Engineer: What surface does this antibody Fv cover on its target, the DUF6894 domain-containing protein from Methylobacterium?

Target: MPQRYFFRLVHAETVIEDPTGVVADDLDQALVEALAAIAELRTEGELPGDAGDWQLEIKDEAGILLSTLHLD

Starting design: VH: EVQLVQSGAEVKKPGESLRISCKGSGYTSNYHYITWVRQMPGKGLEWMGRIYLKNLKTNYSPSFQGHVTISADKSISTAYLQWSSLKASDTAMYYCARGNIWSPAIFEYWGQGTLVTVSS VL: DIQMTQSPSSLSASVGDRVTITCRASQSIRDYVNWYQQKPGKAPKLLIYAADRLQSGVPSRFSGSGSGTDFTLTISSLQPEDFATYYCQQGFRRRPVTFGQGTKVEIK

A model of the two together, with the target as the first chain:
């Protein structure tokens, strides 16, 4: 069943919320979308390069944390 | 609260240079975009391009690439739109708007607009 | 570039009418569509984002729908303050942004 997943970038005290999210069939597809979004952000120079301290959080519409990816 | 305040109206002649500004306030980080939008008299909205305040990287509409310069001074939270040589067809209202890195094109906050008039 | 074709270009309606404005993208943009209201001499105001999400402070008589290429803005019961020009806008990822040409909603 498709649902909306929300992404959140976290580094120390800095939090960058995605108010829009993506619609995906399941969490596995949402993870694919998250990785594509991160790759795009890095290609555009929108994150500090290889800081490694950034985390990507994936939440559902209710705000429940579903997954966390450590970015390098 | 986020606010975008633009510089005042301008009356110019063809061939003159111009820089207009968009000063932001009410936010705590540079992880966001400022976008410029043109509206010619009686016409619709046209996206010109954007600048990311964190690293000052710009992206231009193909229609405006090479015709305008978008820049910023992040120490004073101000974005700029600049022409080296104005044309009569540059007569328009120019808005700035704010987007974030996840949704660069969701324009929740807009400046009040800057009217630019270019006439002989 | 992704073109947005908005329909109609203008319409006349009475207070209380249901108003429907449509927008078609030249290629799939999933749900990356936003809707704005603009009154004469004012900056645009965001109404709907992500095709169907209502912006904070916007009356619930405004709604959006659609996915892929076909999108709709609906005003369920038109009010006097809703007479304005409405724009759809695609914001697909980091592609160049485009607006529809606008729909002027006028009092009948």
């Amino acid at each position: 069943m498709p649902q909306r997943y929300f992404f959140r970038l976290v580094h120390a005290e800095t939090v960058i919320e995605d108010p829009t999210g993506v619609v995906a069939d399941d969490l596995d597809q949402a993870l694919v979308e998250a990785l594509a979004a991160i790759a795009e952000l890095r290609t555009e120079g929108e994150l500090p390069g290889d800081a490694g301290d950034w985390q990507l959080e994936i939440k559902d519409e209710a705000g429940i944390l579903l997954s966390t990816l450590h970015l390098d | 609260e986020v606010q975008l305040v633009q510089s005042g109206a301008e009356v110019k002649k063809p061939g003159e240079s111009l820089r207009i500004s968009c000063k932001g306030s009410g936010y705590t980080s540079n992880y966001h975009y400022i976008t410029w939008v043109r509206q010619m008299p009686g016409k619709g909205l046209e996206w010109m391009g954007r600048i990311y305040l964190k690293n000052l990287k710009t992206n231009y509409s193909p229609s405006f690439q090479g015709h305008v310069t978008i820049s910023a001074d992040k120490s004073i939270s101000t974005a700029y739109l600049q022409w080296s040589s104005l044309k009569a067809s540059d007569t328009a209202m120019y808005y700035c708007a704010r987007g974030n890195i996840w949704s660069p094109a969701i324009f929740e906050y807009w400046g009040q607009g800057t009217l630019v008039t270019v006439s002989s | 570039d992704i073109q947005m074709t908005q329909s109609p270009s203008s319409l006349s309606a009475s207070v209380g009418d249901r108003v429907t404005i449509t927008c078609r993208a030249s290629q799939s943009i999933r749900d990356y569509v936003n809707w704005y209201q603009q009154k004469p001499g004012k900056a645009p105001k965001l109404l709907i984002y992500a095709a169907d999400r209502l912006q904070s402070g916007v009356p619930s008589r405004f709604s959006g729908s659609g996915s892929g290429t076909d999108f709709t803005l609906t005003i369920s019961s038109l009010q006097p303050e809703d007479f304005a020009t409405y724009y759809c806008q695609q914001g697909f990822r980091r592609r160049p942004v485009t607006f529809g040409q606008g729909t002027k909603v006028e009092i009948k």

Analyst: It covers a hydrophobic patch between strands and a helix, bordered by acidic residues. H:Trp102 lies against Phe7, Leu9 and Ile38, while light-chain arginines pair with Glu33 and Glu40. H: and L: mark the heavy and light chains, each numbered sequentially; unprefixed residues are the target's. All structures and binding changes here are computed, not measured.

Engineer: L:Asp31, in CDR-L1, has no steady target contact. Assess whether L:p.Asp31Tyr damages binding.

Analyst: It doesn't; predicted binding is stable. The tyrosine hydrogen-bonds to the Gly21 backbone and rests on Val23, apparently adding too little to matter. The replacement is set aside.

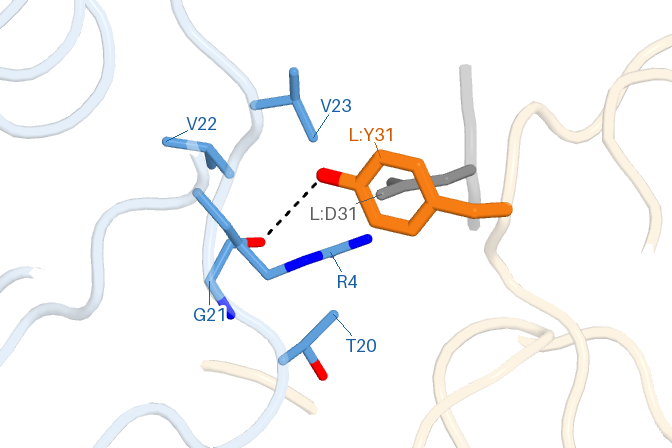
L:p.Asp31Tyr near Gly21 and Val23, with the old side chain gray, the new one orange and target residues blue. These views use one predicted model apiece and draw its polar contacts as dashes; a bond that most other predictions lack is treated as absent in the text.

Engineer: Now combine L:p.Asp31Tyr with H:p.Lys54Arg and L:p.Arg53Tyr. H:Lys54 has no steady partner; L:Arg53, in CDR-L2, pairs with Glu61 but sits near Arg4. Does this compromise recognition?

Analyst: No, modelled recognition improves, and this becomes the working design. L:Tyr53 hydrogen-bonds to Arg4 and Glu61 and lies against Phe6. L:Tyr31 meets Arg4, Thr20 and Gly21, while H:Arg54 grazes Pro48. Relieving repulsion with Arg4 plausibly helps, though that replacement isn't isolated.

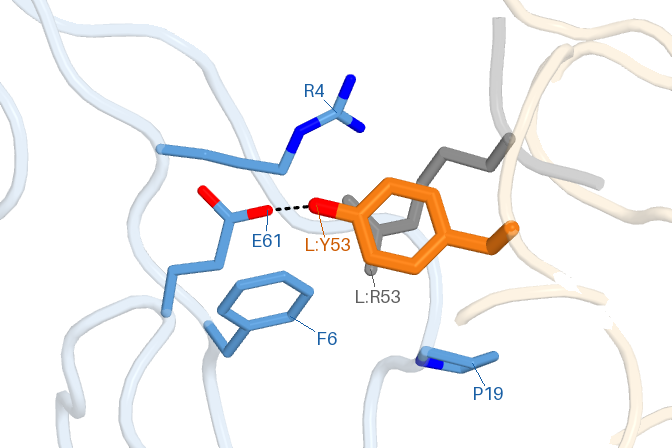
L:p.Arg53Tyr beside Arg4, Phe6 and Glu61.

Engineer: H:Ser103, in CDR-H3, rests on Pro19. Is H:p.Ser103Gln a help, a hindrance or neither?

Analyst: A predicted help, so it stays. Glutamine hydrogen-bonds to Asp18 and leans on Val22, probably thanks to its longer reach. The pose also shifts, trading contacts elsewhere, so the benefit may not be purely local.

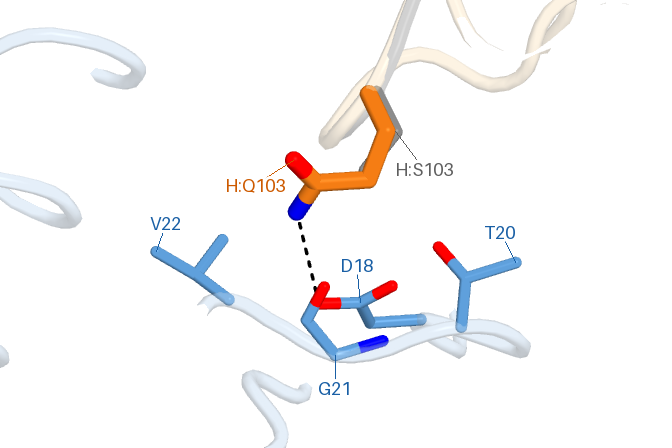
H:p.Ser103Gln near Asp18 and Val22, with the old binder overlaid on the new pose.

Engineer: H:Asn55, in CDR-H2, hydrogen-bonds to the Glu44 backbone. Is the H:p.Asn55Ser mutant worse at binding than the working design?

Analyst: No, they're predicted to be comparable, and asparagine stays. The serine's backbone bonds to Glu46 instead, seemingly an even exchange.

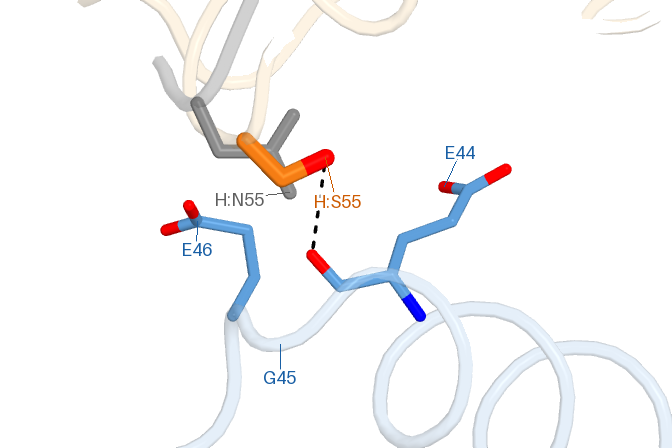
H:p.Asn55Ser beside Glu44 and Glu46.

Engineer: H:Arg54 now pairs with Glu46. L:Tyr31 touches Pro2 and Val23 and bonds to Asp25; L:Tyr53 lies on Arg4 and Val23. Do H:p.Arg54Asn, L:p.Tyr31Trp and L:p.Tyr53Glu together impair binding?

Analyst: Yes, predicted binding is impaired, and none is kept. L:Glu53 gains a salt bridge to Arg4, but H:Asn54 loses Glu46, L:Trp31 only brushes Val22 and Val23, and L:Tyr32 leaves Glu33. The losses probably outweigh the new charge pair.

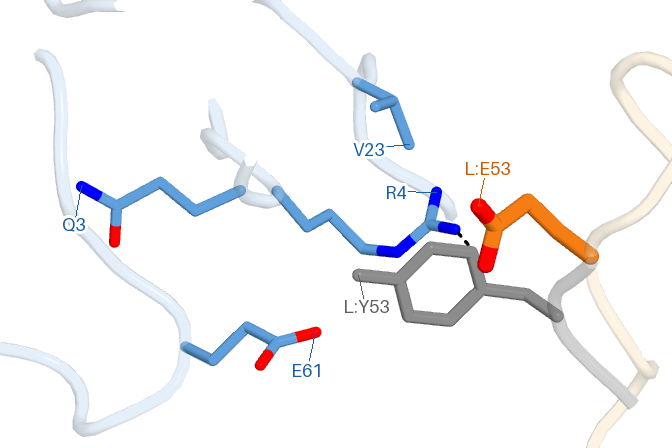
L:p.Tyr53Glu near Arg4, Val23 and Glu61.

Engineer: Return to H:Asn55 and its bond to the Glu44 backbone. Assess whether H:p.Asn55Tyr damages binding.

Analyst: It doesn't; computed binding holds steady. The ring spreads over Glu46, Leu47 and Pro48, perhaps just compensating for the lost bond. The working design stands.

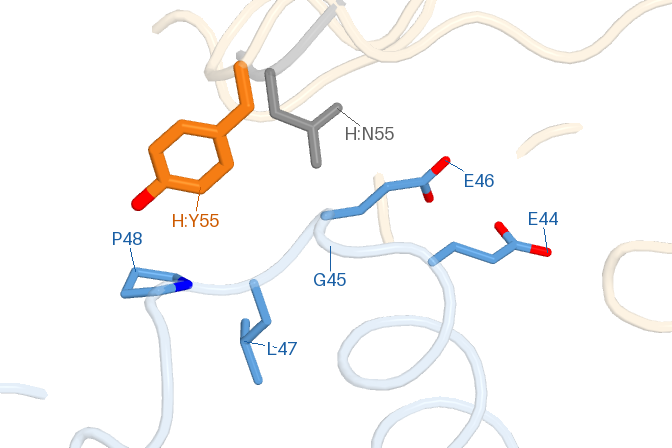
H:p.Asn55Tyr alongside Glu46, Leu47 and Pro48.

Engineer: H:Gln103 touches Asp18 and Val22. Framework residue L:Tyr49 bonds to Arg4 and rests on Thr20; L:Arg94, in CDR-L3, pairs with Glu40. Do H:p.Gln103His, L:p.Tyr49Ser and L:p.Arg94Phe compromise recognition?

Analyst: Yes, the prediction is weaker recognition, so they're dropped. H:His103 keeps Asp18 but loses Val22, and L:Ser49 scarcely reaches Thr20. L:Phe94 covers Glu40, Leu41 and Glu44 but cannot form a salt bridge. Any of these could contribute.

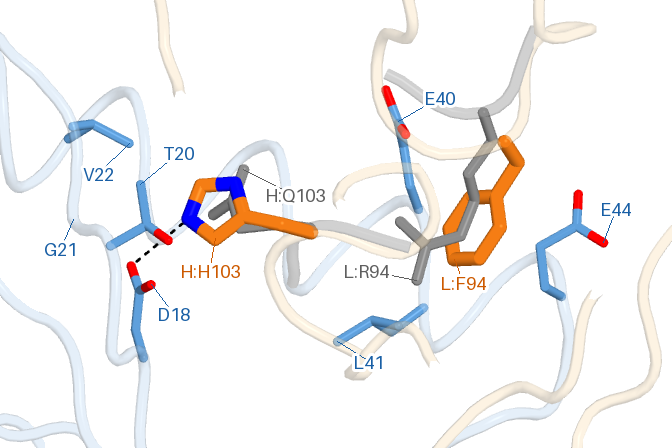
L:p.Arg94Phe and H:p.Gln103His with Asp18, Val22, Glu40 and Leu41, the old binder overlaid on the new pose.

Engineer: L:Tyr32 bonds to and leans on Glu33, while L:Tyr49 holds Arg4 and L:Arg94 holds Glu40. What's your verdict on L:p.Tyr32Ser, L:p.Tyr49Met and L:p.Arg94Tyr together?

Analyst: A large predicted hindrance, and all are discarded. L:Ser32 and L:Tyr94 find no steady partner, and L:Met49 touches only Val23. L:Arg93 switches from Glu33 to Glu40. Losing polar contacts at both the helix and Arg4 probably explains it.

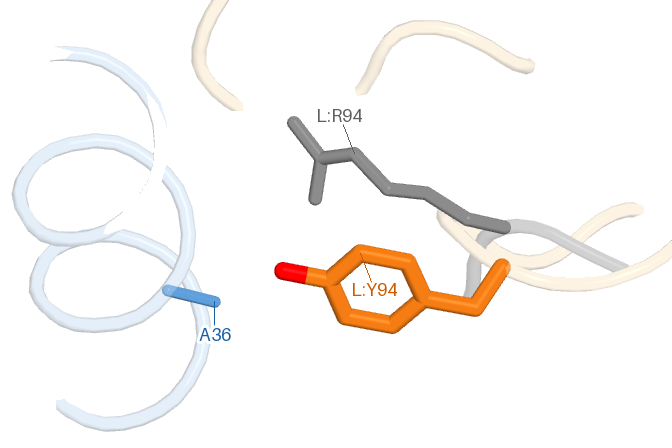
L:p.Arg94Tyr near Ala36, with the old binder overlaid on the new pose.

Engineer: H:Asn55 bonds to the Glu44 backbone, H:Asn100 touches Pro19, and L:Tyr53 covers Arg4 and Val23. Is a mutant with H:p.Asn55Ser, H:p.Asn100Asp and L:p.Tyr53Arg worse than the working design?

Analyst: Yes, far worse in the prediction, and it's dropped. No reliable pose emerges, so contacts can't explain it. The serine was tolerated alone; I suspect charge, with aspartate near Asp18 and arginine back beside Arg4.

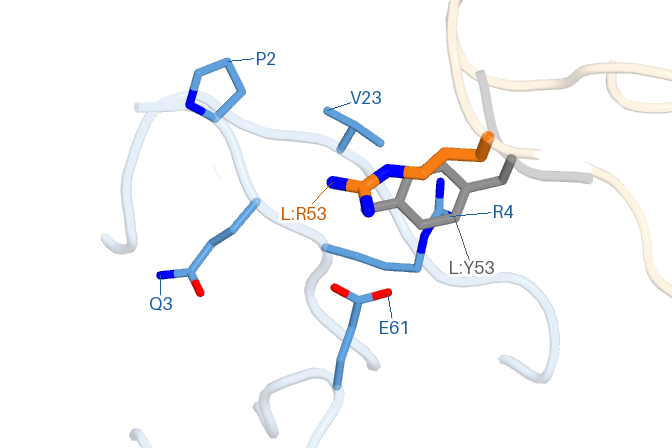
L:p.Tyr53Arg with Arg4, Val23 and Glu61.

Engineer: H:His32 has no steady contact, H:Ile101 sits on Ile16 and Leu41, and L:Tyr49 meets Arg4 and Thr20. Do H:p.His32Tyr, H:p.Ile101Val and L:p.Tyr49Glu impair binding?

Analyst: No, they improve predicted binding, and all enter the working design. L:Glu49 forms a salt bridge with Arg4 and touches Val23. H:Val101 keeps both hydrophobic partners, while H:Tyr32 stays off the target. Nearby, H:Arg98 pairs with Asp18 and H:Asn100 bonds to Thr20. Better charge pairing may help, but no single replacement can be credited.

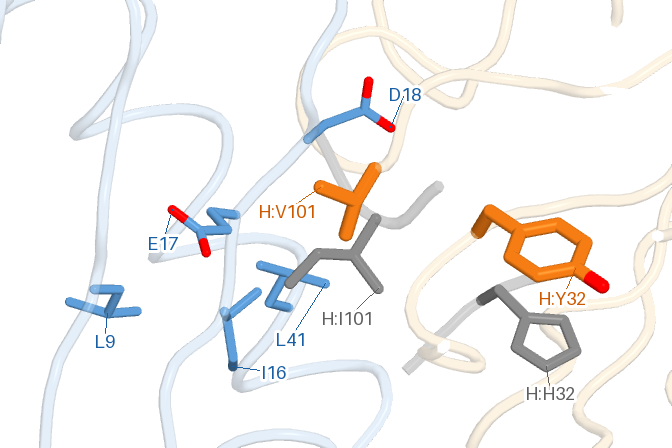
H:p.Ile101Val and H:p.His32Tyr with Ile16, Asp18 and Leu41.

Engineer: H:Tyr31, in CDR-H1, rests on Ile16; H:Arg50 has no steady partner; H:Arg54 pairs with Glu46. Assess whether H:p.Tyr31Asp, H:p.Arg50Ile and H:p.Arg54Asn damage binding.

Analyst: They do; predicted binding suffers badly, so none stays. H:Asp31 still meets Ile16, a poor partner for a carboxylate, and neither H:Ile50 nor H:Asn54 engages the target. L:Arg93 also loses Glu33 and Ala36. Making the binder more negative against an acidic surface is a likely cause.

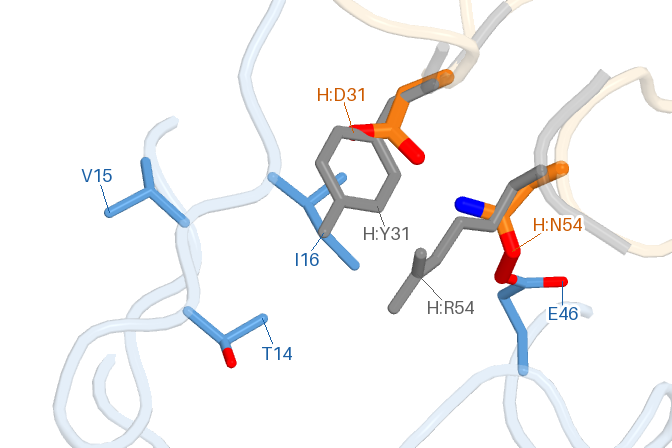
H:p.Tyr31Asp and H:p.Arg54Asn near Ile16 and Glu46.

Engineer: L:Glu49 pairs with Arg4 and touches Val23. Does L:p.Glu49Ser compromise recognition?

Analyst: Yes, modelled recognition declines, and glutamate stays. Serine only skims Val23 and loses the salt bridge. This lone replacement suggests the position needs a side chain long and polar enough to engage Arg4.

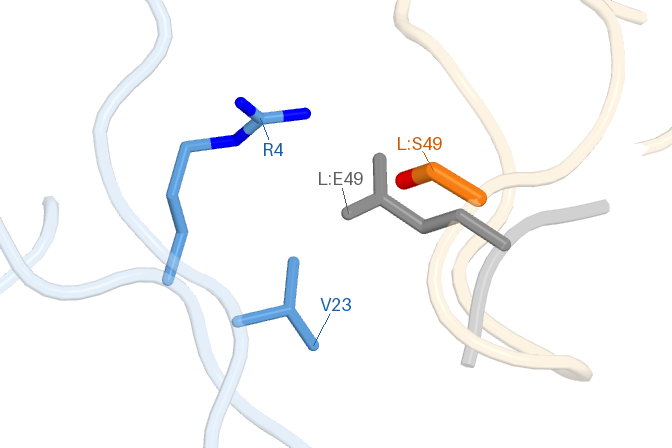
L:p.Glu49Ser beside Arg4 and Val23.

Engineer: H:Tyr52 touches Leu41 and bonds to Glu46, H:Arg98 pairs with Asp18, and H:Val101 sits on Ile16 and Leu41. Would H:p.Tyr52Lys, H:p.Arg98Lys and H:p.Val101Lys help, hinder or do neither?

Analyst: They're predicted to hinder greatly, and are discarded. With no trustworthy pose, I can only infer a cause: lysine against Ile16 and Leu41 would bury a charge, however acidic the surroundings.

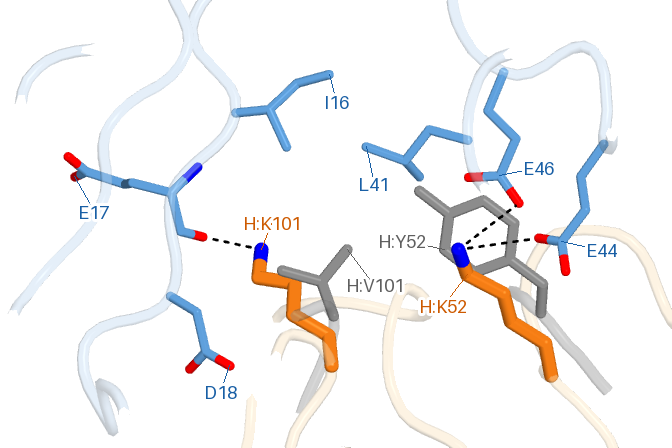
H:p.Val101Lys and H:p.Tyr52Lys with Ile16, Leu41 and Glu46.

Engineer: H:Asn55 now only grazes Glu44 and Glu46. Is H:p.Asn55Ser worse than the current working design?

Analyst: No, it's predicted to be better, and it's kept. Serine hydrogen-bonds to Glu46, while H:Tyr27 gains the Glu17 backbone and Pro19. Earlier, this replacement cost asparagine's hydrogen bond; here there is little to lose, which may explain the different outcome.

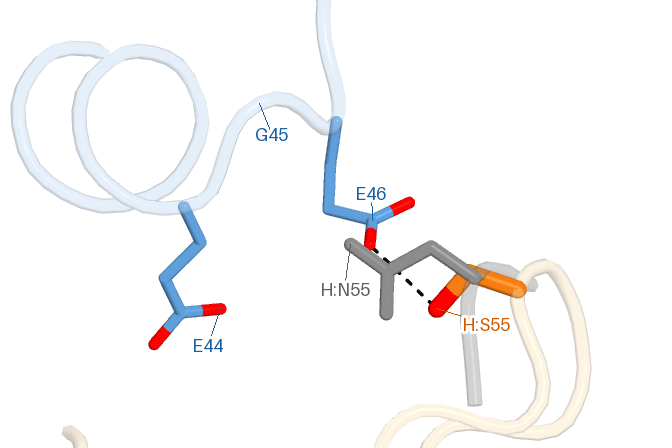
H:p.Asn55Ser with Glu44, Gly45 and Glu46.

Engineer: H:Tyr33 brushes Leu41 and Glu44, L:Glu49 meets Arg4 and Val23, and L:Arg95 has no steady contact. Do H:p.Tyr33Thr, L:p.Glu49Tyr and L:p.Arg95Leu impair binding?

Analyst: No; predicted binding is left intact, and the working design stands. L:Tyr49 bonds to Arg4 and rests on Thr20, while H:Thr33 and L:Leu95 stay clear. The pose shifts, gaining contacts at Thr14, Glu44 and Gly45 but losing others from Glu17 to Pro19. These seem to balance.

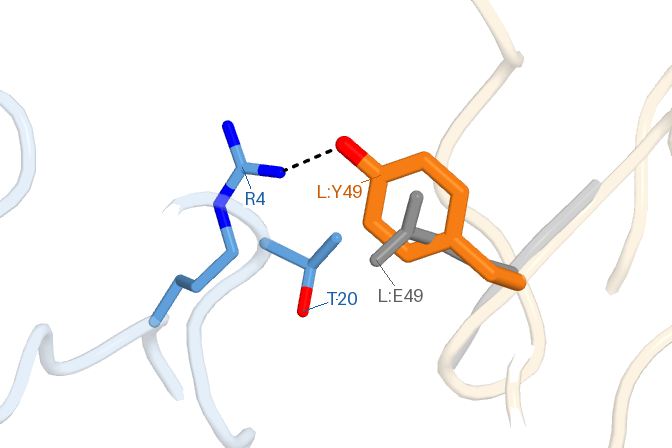
L:p.Glu49Tyr near Arg4 and Thr20, with the old binder overlaid on the new pose.

Engineer: Which design is best overall?

Analyst: The one carrying H:p.His32Tyr, H:p.Lys54Arg, H:p.Asn55Ser, H:p.Ile101Val, H:p.Ser103Gln, L:p.Asp31Tyr, L:p.Tyr49Glu and L:p.Arg53Tyr. It is predicted to bind far better than the start, with a confidently modelled interface.

Final design: VH: EVQLVQSGAEVKKPGESLRISCKGSGYTSNYYYITWVRQMPGKGLEWMGRIYLRSLKTNYSPSFQGHVTISADKSISTAYLQWSSLKASDTAMYYCARGNVWQPAIFEYWGQGTLVTVSS VL: DIQMTQSPSSLSASVGDRVTITCRASQSIRYYVNWYQQKPGKAPKLLIEAADYLQSGVPSRFSGSGSGTDFTLTISSLQPEDFATYYCQQGFRRRPVTFGQGTKVEIK

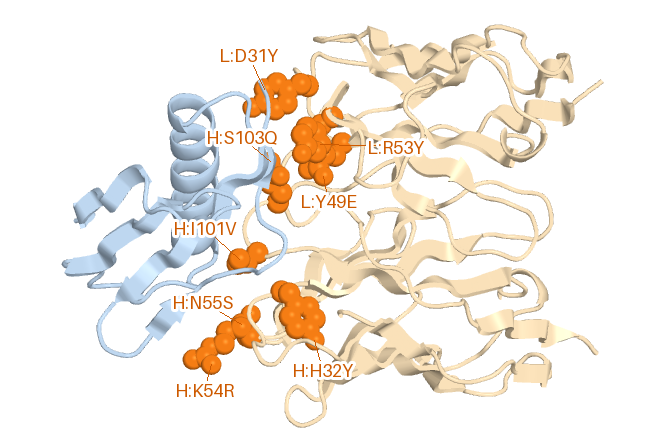
The whole final complex, target pale blue and binder pale orange, with side chains that differ from the start as orange spheres.

Engineer: What does this target want from a binder?

Analyst: The predictions favor a hydrophobic center: H:Trp102, never varied, on Phe7, Leu9, Ile16 and Val22, with H:Val101 on Ile16 and Leu41 and H:Tyr31 on Ile16. H:Gln103 supplies reach toward Val22.

Around that, they favor arginines and hydrogen-bond donors matched to the acidic rim: H:Arg98 at Asp18, L:Tyr32 and L:Arg93 at Glu33, L:Arg94 at Glu40, and H:Ser55 and H:Lys57 at Glu46. The positive Arg4 suits glutamate or tyrosine at L:49, with a neutral aromatic at L:53.

They disfavor shortening L:49 to serine. On the weaker evidence of combined replacements, avoid charges against the hydrophobic patch, like charges beside Arg4 or Asp18, and stripping arginines from the rim.